Researcher: The target is an immunoglobulin V-set domain-containing protein from Holothuria leucospilota: MCEHRQYLELGKSGIISCSFQEGFFGVFWFNTTNYRSEEPILHFTQSSKTGVGYTSGEYDVLENGSLVIINVTFQHETSFTVAYFQSQRDAALYYDVKVVVLGR

The starting nanobody, numbered sequentially like the target, is: QVQLQESGGGSVQAGGSLRLSCVASGSISSINFMDWYRQAPGKQRELVAGITRSGRTAYGDFVKGRFTISRDNAKNTVYLQMDSLKPEDTAVYYCAALILLEDDDLGYYWGHGTQVTVSS

Modelled complex:
């Protein structure tokens, strides 16, 4: 479960916080709500982190599945979606999070 | 439902090559992302390679240019070409995929694994 609107500070590291059950199978983060036609920016499964957003150093992911934005800019003021899998056989649960960037 | 089936594993001498395949079958609209993982006995599972729908690739640091991932979207198949194999590459290799299902939902699936054994 993730709050639908979260506030992050410009120029700092920011966390899009979620409450997922311990032992989740995987999380897939998207920097868009159009996840059906887009690729995830990163994913975290079975203790492995990967994805272009992770290897570029723009994003990270916490052990609890929350997304880290390493350096918050106004380009991050958008809607993110996480696809969350509790187990291999479960359907995904989707949470959309609108990020509001606080500056000045 | 979707199933992933790995093939191409086996035994090879150090310095040799193997080509793994992973075929996805079932109610698939598209494969969003596909990865290869490996797990040796008593070790944690680790990422070997990944390939996106658009063909972007990523590799684990230990690969050091020896492996190449590729995909054939028409066959819903991903390949792992493994060259210059070392005994420490001995493991069970698994494919995993994030798949857009025909009902417009995402599914995340793993195969059953294929054994790779590299002898010195």
């Amino acid at each position: 479960m993730c709050e639908h609107r979260q506030y992050l500070e410009l120029g700092k590291s920011g966390i899009i916080s979620c409450s997922f059950q311990e032992g989740f199978f995987g999380v897939f983060w998207f920097n868009t709500t159009n996840y059906r036609s887009e690729e995830p920016i990163l994913h975290f499964t079975q203790s492995s982190k990967t994805g272009v957003g992770y290897t570029s150093g723009e994003y990270d992911v916490l052990e609890n599945g929350s997304l880290v934005i390493i350096n918050v800019t106004f380009q991050h003021e958008t809607s993110f979606t996480v696809a969350y899998f509790q187990s291999q056989r479960d359907a995904a649960l989707y949470y959309d999070v609108k990020v509001v960037v606080l500056g000045r | 439902q979707v199933q992933l089936q790995e093939s191409g594993g086996g035994s090879v001498q150090a310095g040799g090559s193997l080509r793994l395949s992973c075929v996805a079958s079932g109610s698939i609209s598209s494969i969003n992302f596909m990865d290869w993982y490996r797990q040796a006995p008593g070790k944690q599972r680790e990422l070997v390679a990944g390939i996106t729908r658009s063909g972007r690739t990523a590799y684990g640091d230990f690969v050091k240019g020896r492996f190449t991932i590729s995909r054939d979207n028409a066959k819903n198949t991903v390949y792992l070409q493994m060259d210059s194999l070392k005994p420490e590459d001995t493991a069970v290799y698994y494919c995993a995929a994030l798949i857009l299902l025909e009902d417009d939902d995402l599914g995340y699936y793993w195969g059953h694994g294929t054994q790779v054994t590299v002898s010195s």

Modeller: All structures and changes in binding described here are computed rather than measured.

Researcher: What does the first step, D35E/Y108E, do?

Modeller: It is predicted to diminish binding greatly. In the starting binder, Asp35 hydrogen-bonds to target His43, while Tyr108 lies against target Phe25, Phe28 and Phe85 and hydrogen-bonds to Thr45. The variant has no reliable placement. A charge among those rings is probably costly, but either mutation could be responsible.

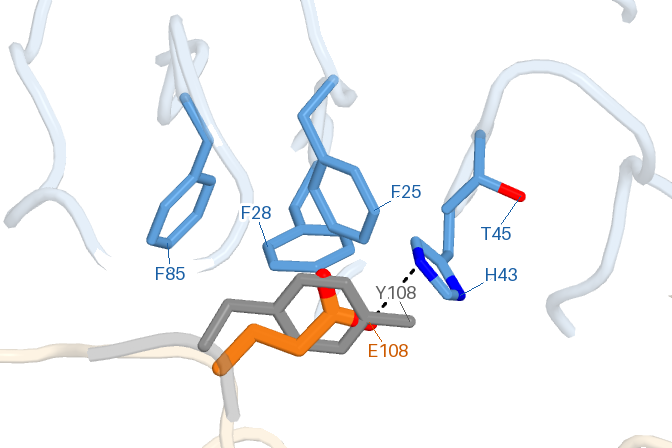
Y108E near target Phe25, Phe28, Thr45 and Phe85, with the old side chain gray, the new one orange and target residues blue. Only one of the repeated predictions is pictured each time, with dashes for its possible hydrogen bonds; the text goes by what most predictions agree on, which may be fewer bonds.

Researcher: What about G107A on the starting design?

Modeller: Computed binding goes down. Glycine and alanine both only graze target Phe85, so local contacts don't explain it. Elsewhere, binder Arg56 gains contact with target Val52, but binder Tyr37 and Trp110 lose their links to target Thr45 and Gln46, respectively.

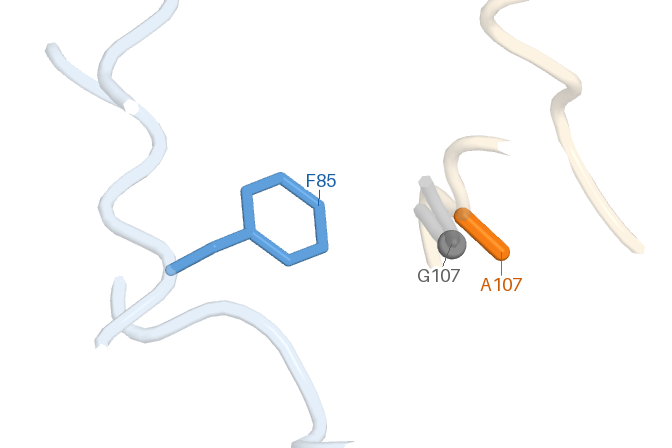
G107A beside target Phe85.

Researcher: And R53N, in CDR2?

Modeller: Predicted affinity is much lower. Binder Arg53 rests against target Glu39, and with asparagine the complex becomes uncertain. A long, positive side chain may suit this acidic loop.

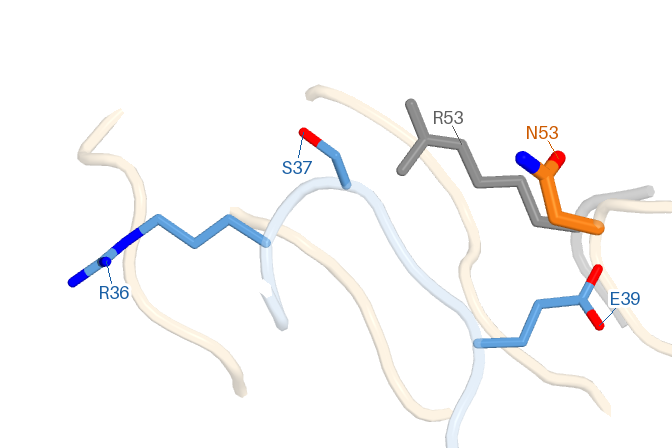
R53N near target Arg36, Ser37 and Glu39.

Researcher: How does L106I fare in CDR3?

Modeller: It is computed to be highly unfavorable. Binder Leu106 nestles among target Phe30, Tyr35 and Tyr94, its backbone hydrogen-bonding to Tyr94. Isoleucine yields no dependable pose, perhaps because branching nearer the backbone spoils that fit.

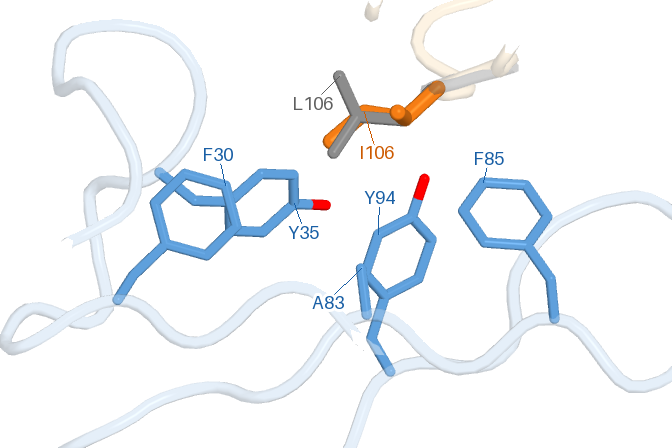
L106I among target Phe30, Tyr35 and Tyr94.

Researcher: What happens with L100V/D105S?

Modeller: The pair is predicted to be harmful. Binder residue 100 still touches target Arg36, but Ser105 lacks the aspartate's hydrogen bond to target Tyr94. Binder Arg53 gains a bond to the target's Arg36 backbone, while binder Trp110 leaves target Gln46. The lost bond may matter, though neither mutation is isolated.

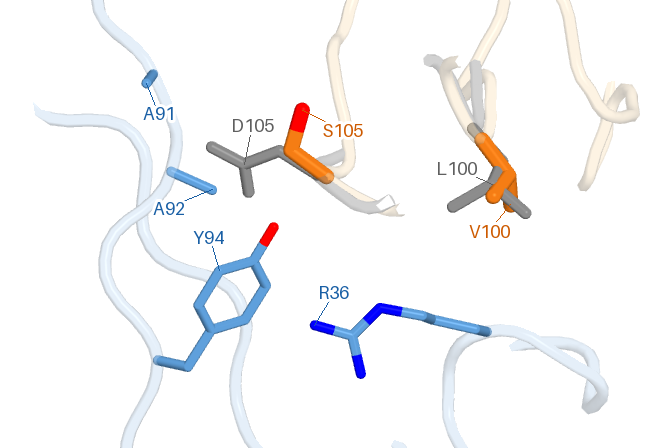
L100V/D105S near target Arg36 and Tyr94.

Researcher: And N32G/D105T?

Modeller: Computed binding goes down sharply, with no trustworthy pose. Beforehand, binder Asn32 hydrogen-bonds to the backbone of target Glu38, and binder Asp105 to target Tyr94. Disturbing both bonds, or loosening CDR1 with glycine, could account for it.

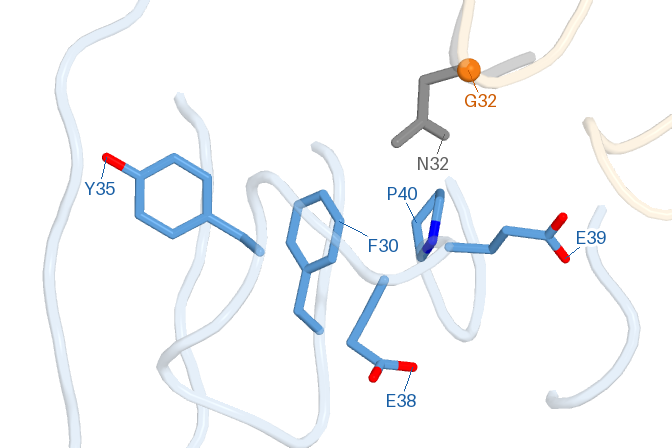
N32G near target Glu38, Glu39 and Pro40.

Researcher: What does T52S/Y108L give?

Modeller: Predicted affinity is lower. Binder Ser52 keeps the hydrogen bond to target Glu39, but neither it nor binder Arg53 now packs there. Binder Leu108 still meets the target's phenylalanines but cannot bond to Thr45. These losses seem to outweigh a new contact between binder Arg56 and target Val52.

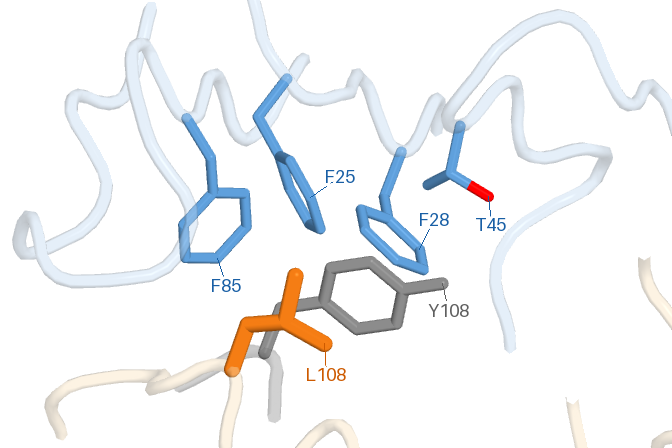
Y108L against target Phe25, Phe28, Thr45 and Phe85.

Researcher: How about I99V, in CDR3?

Modeller: It is predicted to boost binding, and the variant becomes the running best. Neither side chain contacts the target consistently, so the effect is presumably indirect. Binder Arg56 gains a salt bridge to target Glu39 and contact with Val52, while binder Arg53 leaves Glu39.

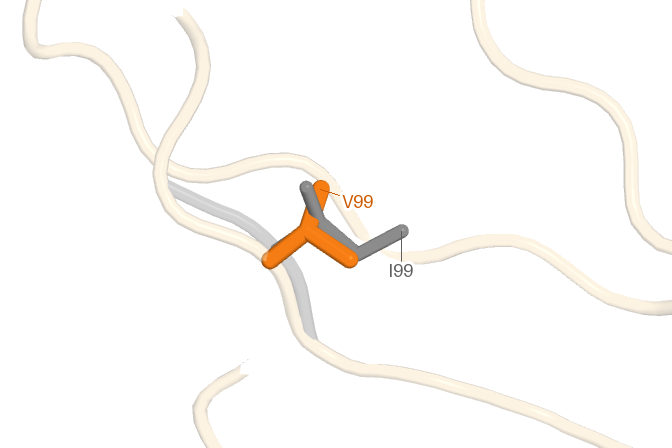
I99V, with no target residue close enough to draw.

Researcher: With Val99 carried forward, what does N32S/R56Y do?

Modeller: Computed binding goes up, and both mutations join the running best. Binder Ser32 loses the bond to target Glu38 and merely brushes that loop. Binder Tyr56 gives up the salt bridge but stays against target Val52. A ring may cover that nonpolar side chain better, though this step cannot separate the mutations.

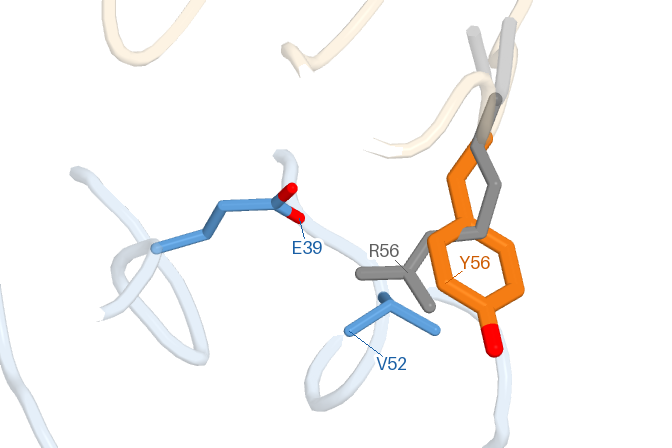
R56Y near target Glu39 and Val52.

Researcher: And D35N/Y108N on that design?

Modeller: It is predicted to be very harmful. Binder Asn35 loses the hydrogen bond to target His43. Binder Asn108 still reaches the target's phenylalanines but not Thr45, and binder Trp110 loses target Gln46. A small amide probably suits those rings poorly, but both mutations may contribute.

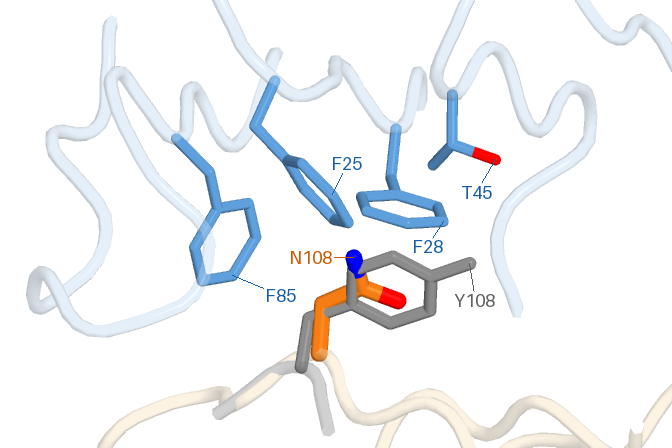
Y108N near target Phe25, Phe28, Thr45 and Phe85.

Researcher: What about Y56R, with Ser32 left in place?

Modeller: Predicted affinity is lower, which supports Tyr56 in its own right. Arginine touches target Val52 without recovering its salt bridge. Binder Tyr37 and Tyr108 lose their bonds to target Thr45, and binder Trp110 leaves target Gln46, suggesting that Tyr56 helps seat the whole nanobody.

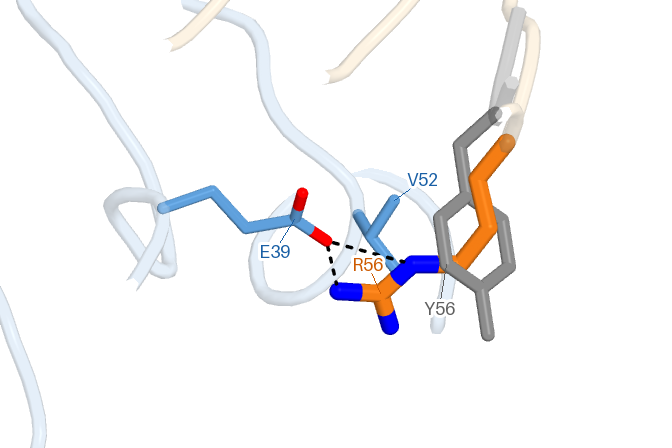
Y56R near target Glu39 and Val52.

Researcher: How does L98F fare in CDR3?

Modeller: It is computed to be unfavorable. Binder Leu98 sits against target Phe28, Pro40 and Phe85; phenylalanine keeps these and adds Phe30. The contacts don't explain the decline, though the ring might crowd the site.

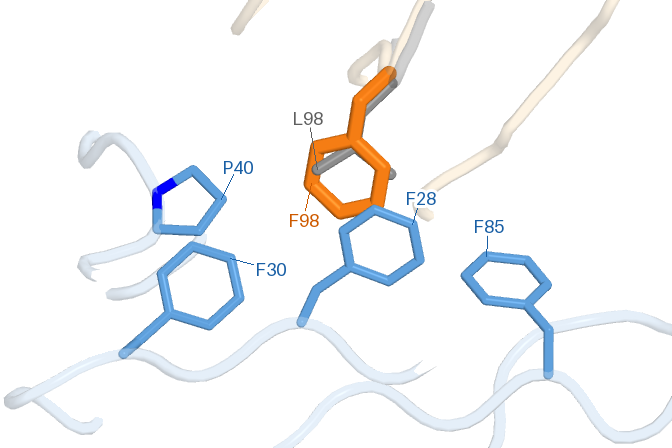
L98F among target Phe28, Phe30, Pro40 and Phe85.

Researcher: And L98V?

Modeller: Computed binding goes down steeply, and the binder cannot be placed with confidence. Valine may be too short to reach leucine's partners. Together, these two steps suggest that shape matters here as well as hydrophobicity.

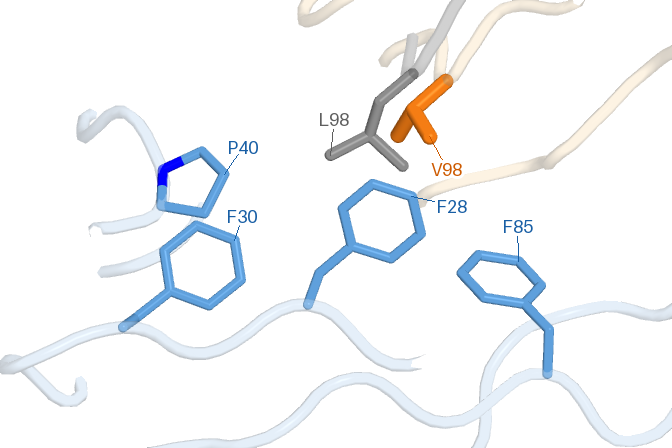
L98V near target Phe28, Phe30, Pro40 and Phe85.

Researcher: What does F33L do in CDR1?

Modeller: It is predicted to be helpful and enters the running best. Binder Leu33 touches target Phe28, Pro40 and His43, just as phenylalanine does. The unchanged partners leave the gain unexplained, though a smaller nonpolar side chain may settle more easily.

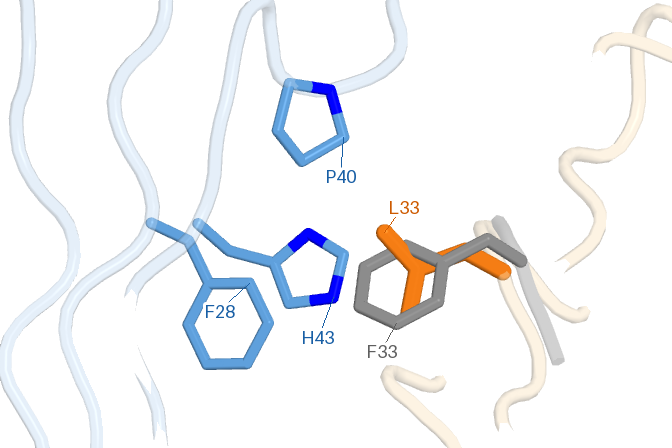
F33L against target Phe28, Pro40 and His43.

Researcher: From there, what about L33F/Y108T?

Modeller: Predicted affinity is far lower, with no convincing pose. Restoring binder Phe33 undoes the previous gain, and Thr108 probably adds to the loss, being too short to span the target's phenylalanines and Thr45 as tyrosine does.

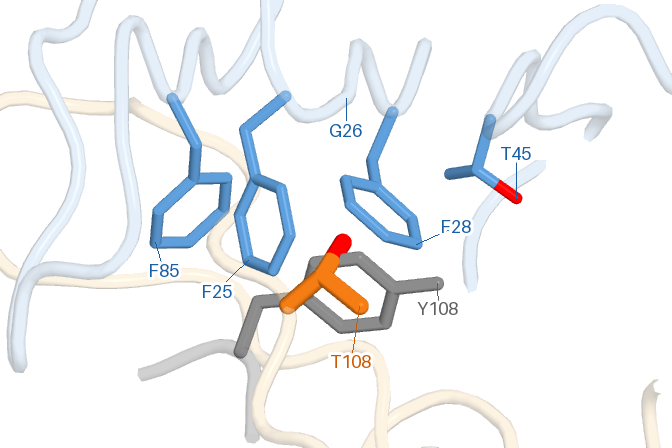
Y108T, with the variant laid onto the earlier design's pose, near target Phe25, Phe28, Thr45 and Phe85.

Researcher: And L33D?

Modeller: It is predicted to diminish binding severely. Binder Asp33 keeps contact with target Pro40 and gains a hydrogen bond to His43, but loses Phe28. The bond probably cannot repay the cost of burying a charge and giving up nonpolar packing.

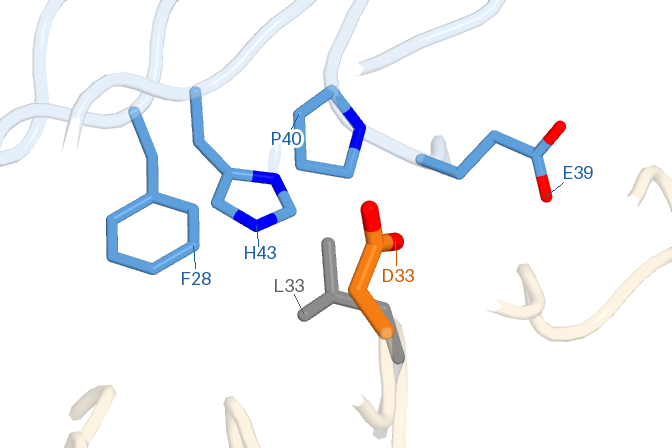
L33D near target Phe28, Glu39, Pro40 and His43.

Researcher: What happens with D104N, in CDR3?

Modeller: It is predicted to be harmless but brings no clear gain, so the running best keeps Asp104. Both residues lean on target Arg36 and hydrogen-bond to it through their own backbone, which may be why the charge seems dispensable.

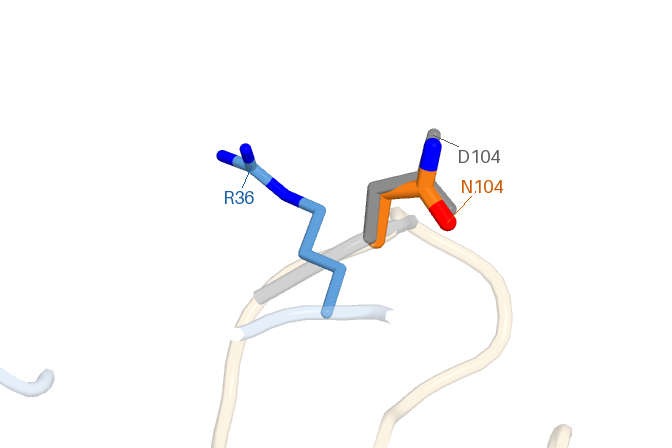
D104N beside target Arg36.

Researcher: And D35L?

Modeller: That mutation is computed to be unfavorable. Binder Leu35 touches target His43 without the aspartate's hydrogen bond, and binder Leu33 loses target Pro40. The histidine appears to favor a short hydrogen-bonding partner at this position.

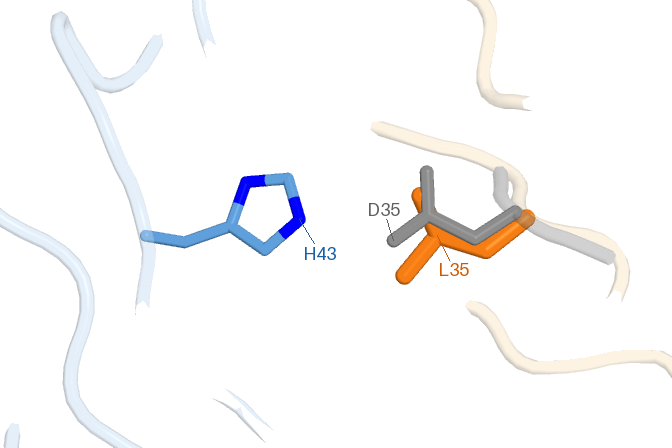
D35L beside target His43.

Researcher: Which design is best overall?

Modeller: The one carrying N32S/F33L/R56Y/I99V. Its predicted affinity is far higher than the starting design's, and its interface is modelled with confidence. Its sequence is: QVQLQESGGGSVQAGGSLRLSCVASGSISSISLMDWYRQAPGKQRELVAGITRSGYTAYGDFVKGRFTISRDNAKNTVYLQMDSLKPEDTAVYYCAALVLLEDDDLGYYWGHGTQVTVSS

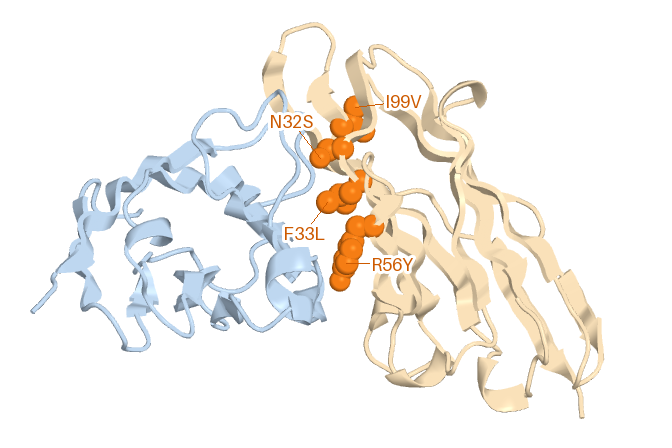
The final complex, with the target pale blue, the binder pale orange and side chains that differ from the start as orange spheres.

Researcher: So what does this target want from a binder?

Modeller: The predictions favor closely fitted nonpolar side chains over the target's aromatic surface. That means leucine at binder positions 33 and 98, around target Phe28 and Pro40, and at 106, among target Phe30, Tyr35 and Tyr94. Tyrosine is favored at binder position 108, covering the target's phenylalanines while bonding to Thr45, and at 56, where in the final model it rests on target Gly51 and Val52 and bonds to Thr55.

Around this core, they favor keeping hydrogen bonds from binder Asp35 to target His43, binder Tyr37 to target Thr45, and binder Thr52 and Ser54 to target Glu39. In the binder, Val99 is preferred despite lacking steady contact, and position 104 accepts aspartate or asparagine.

They argue against aspartate at binder position 33, leucine at 35, asparagine at 53, valine or phenylalanine at 98, isoleucine at 106 and alanine at 107. Replacing Tyr108 or Asp105 also looks risky, although that evidence comes only from paired mutations.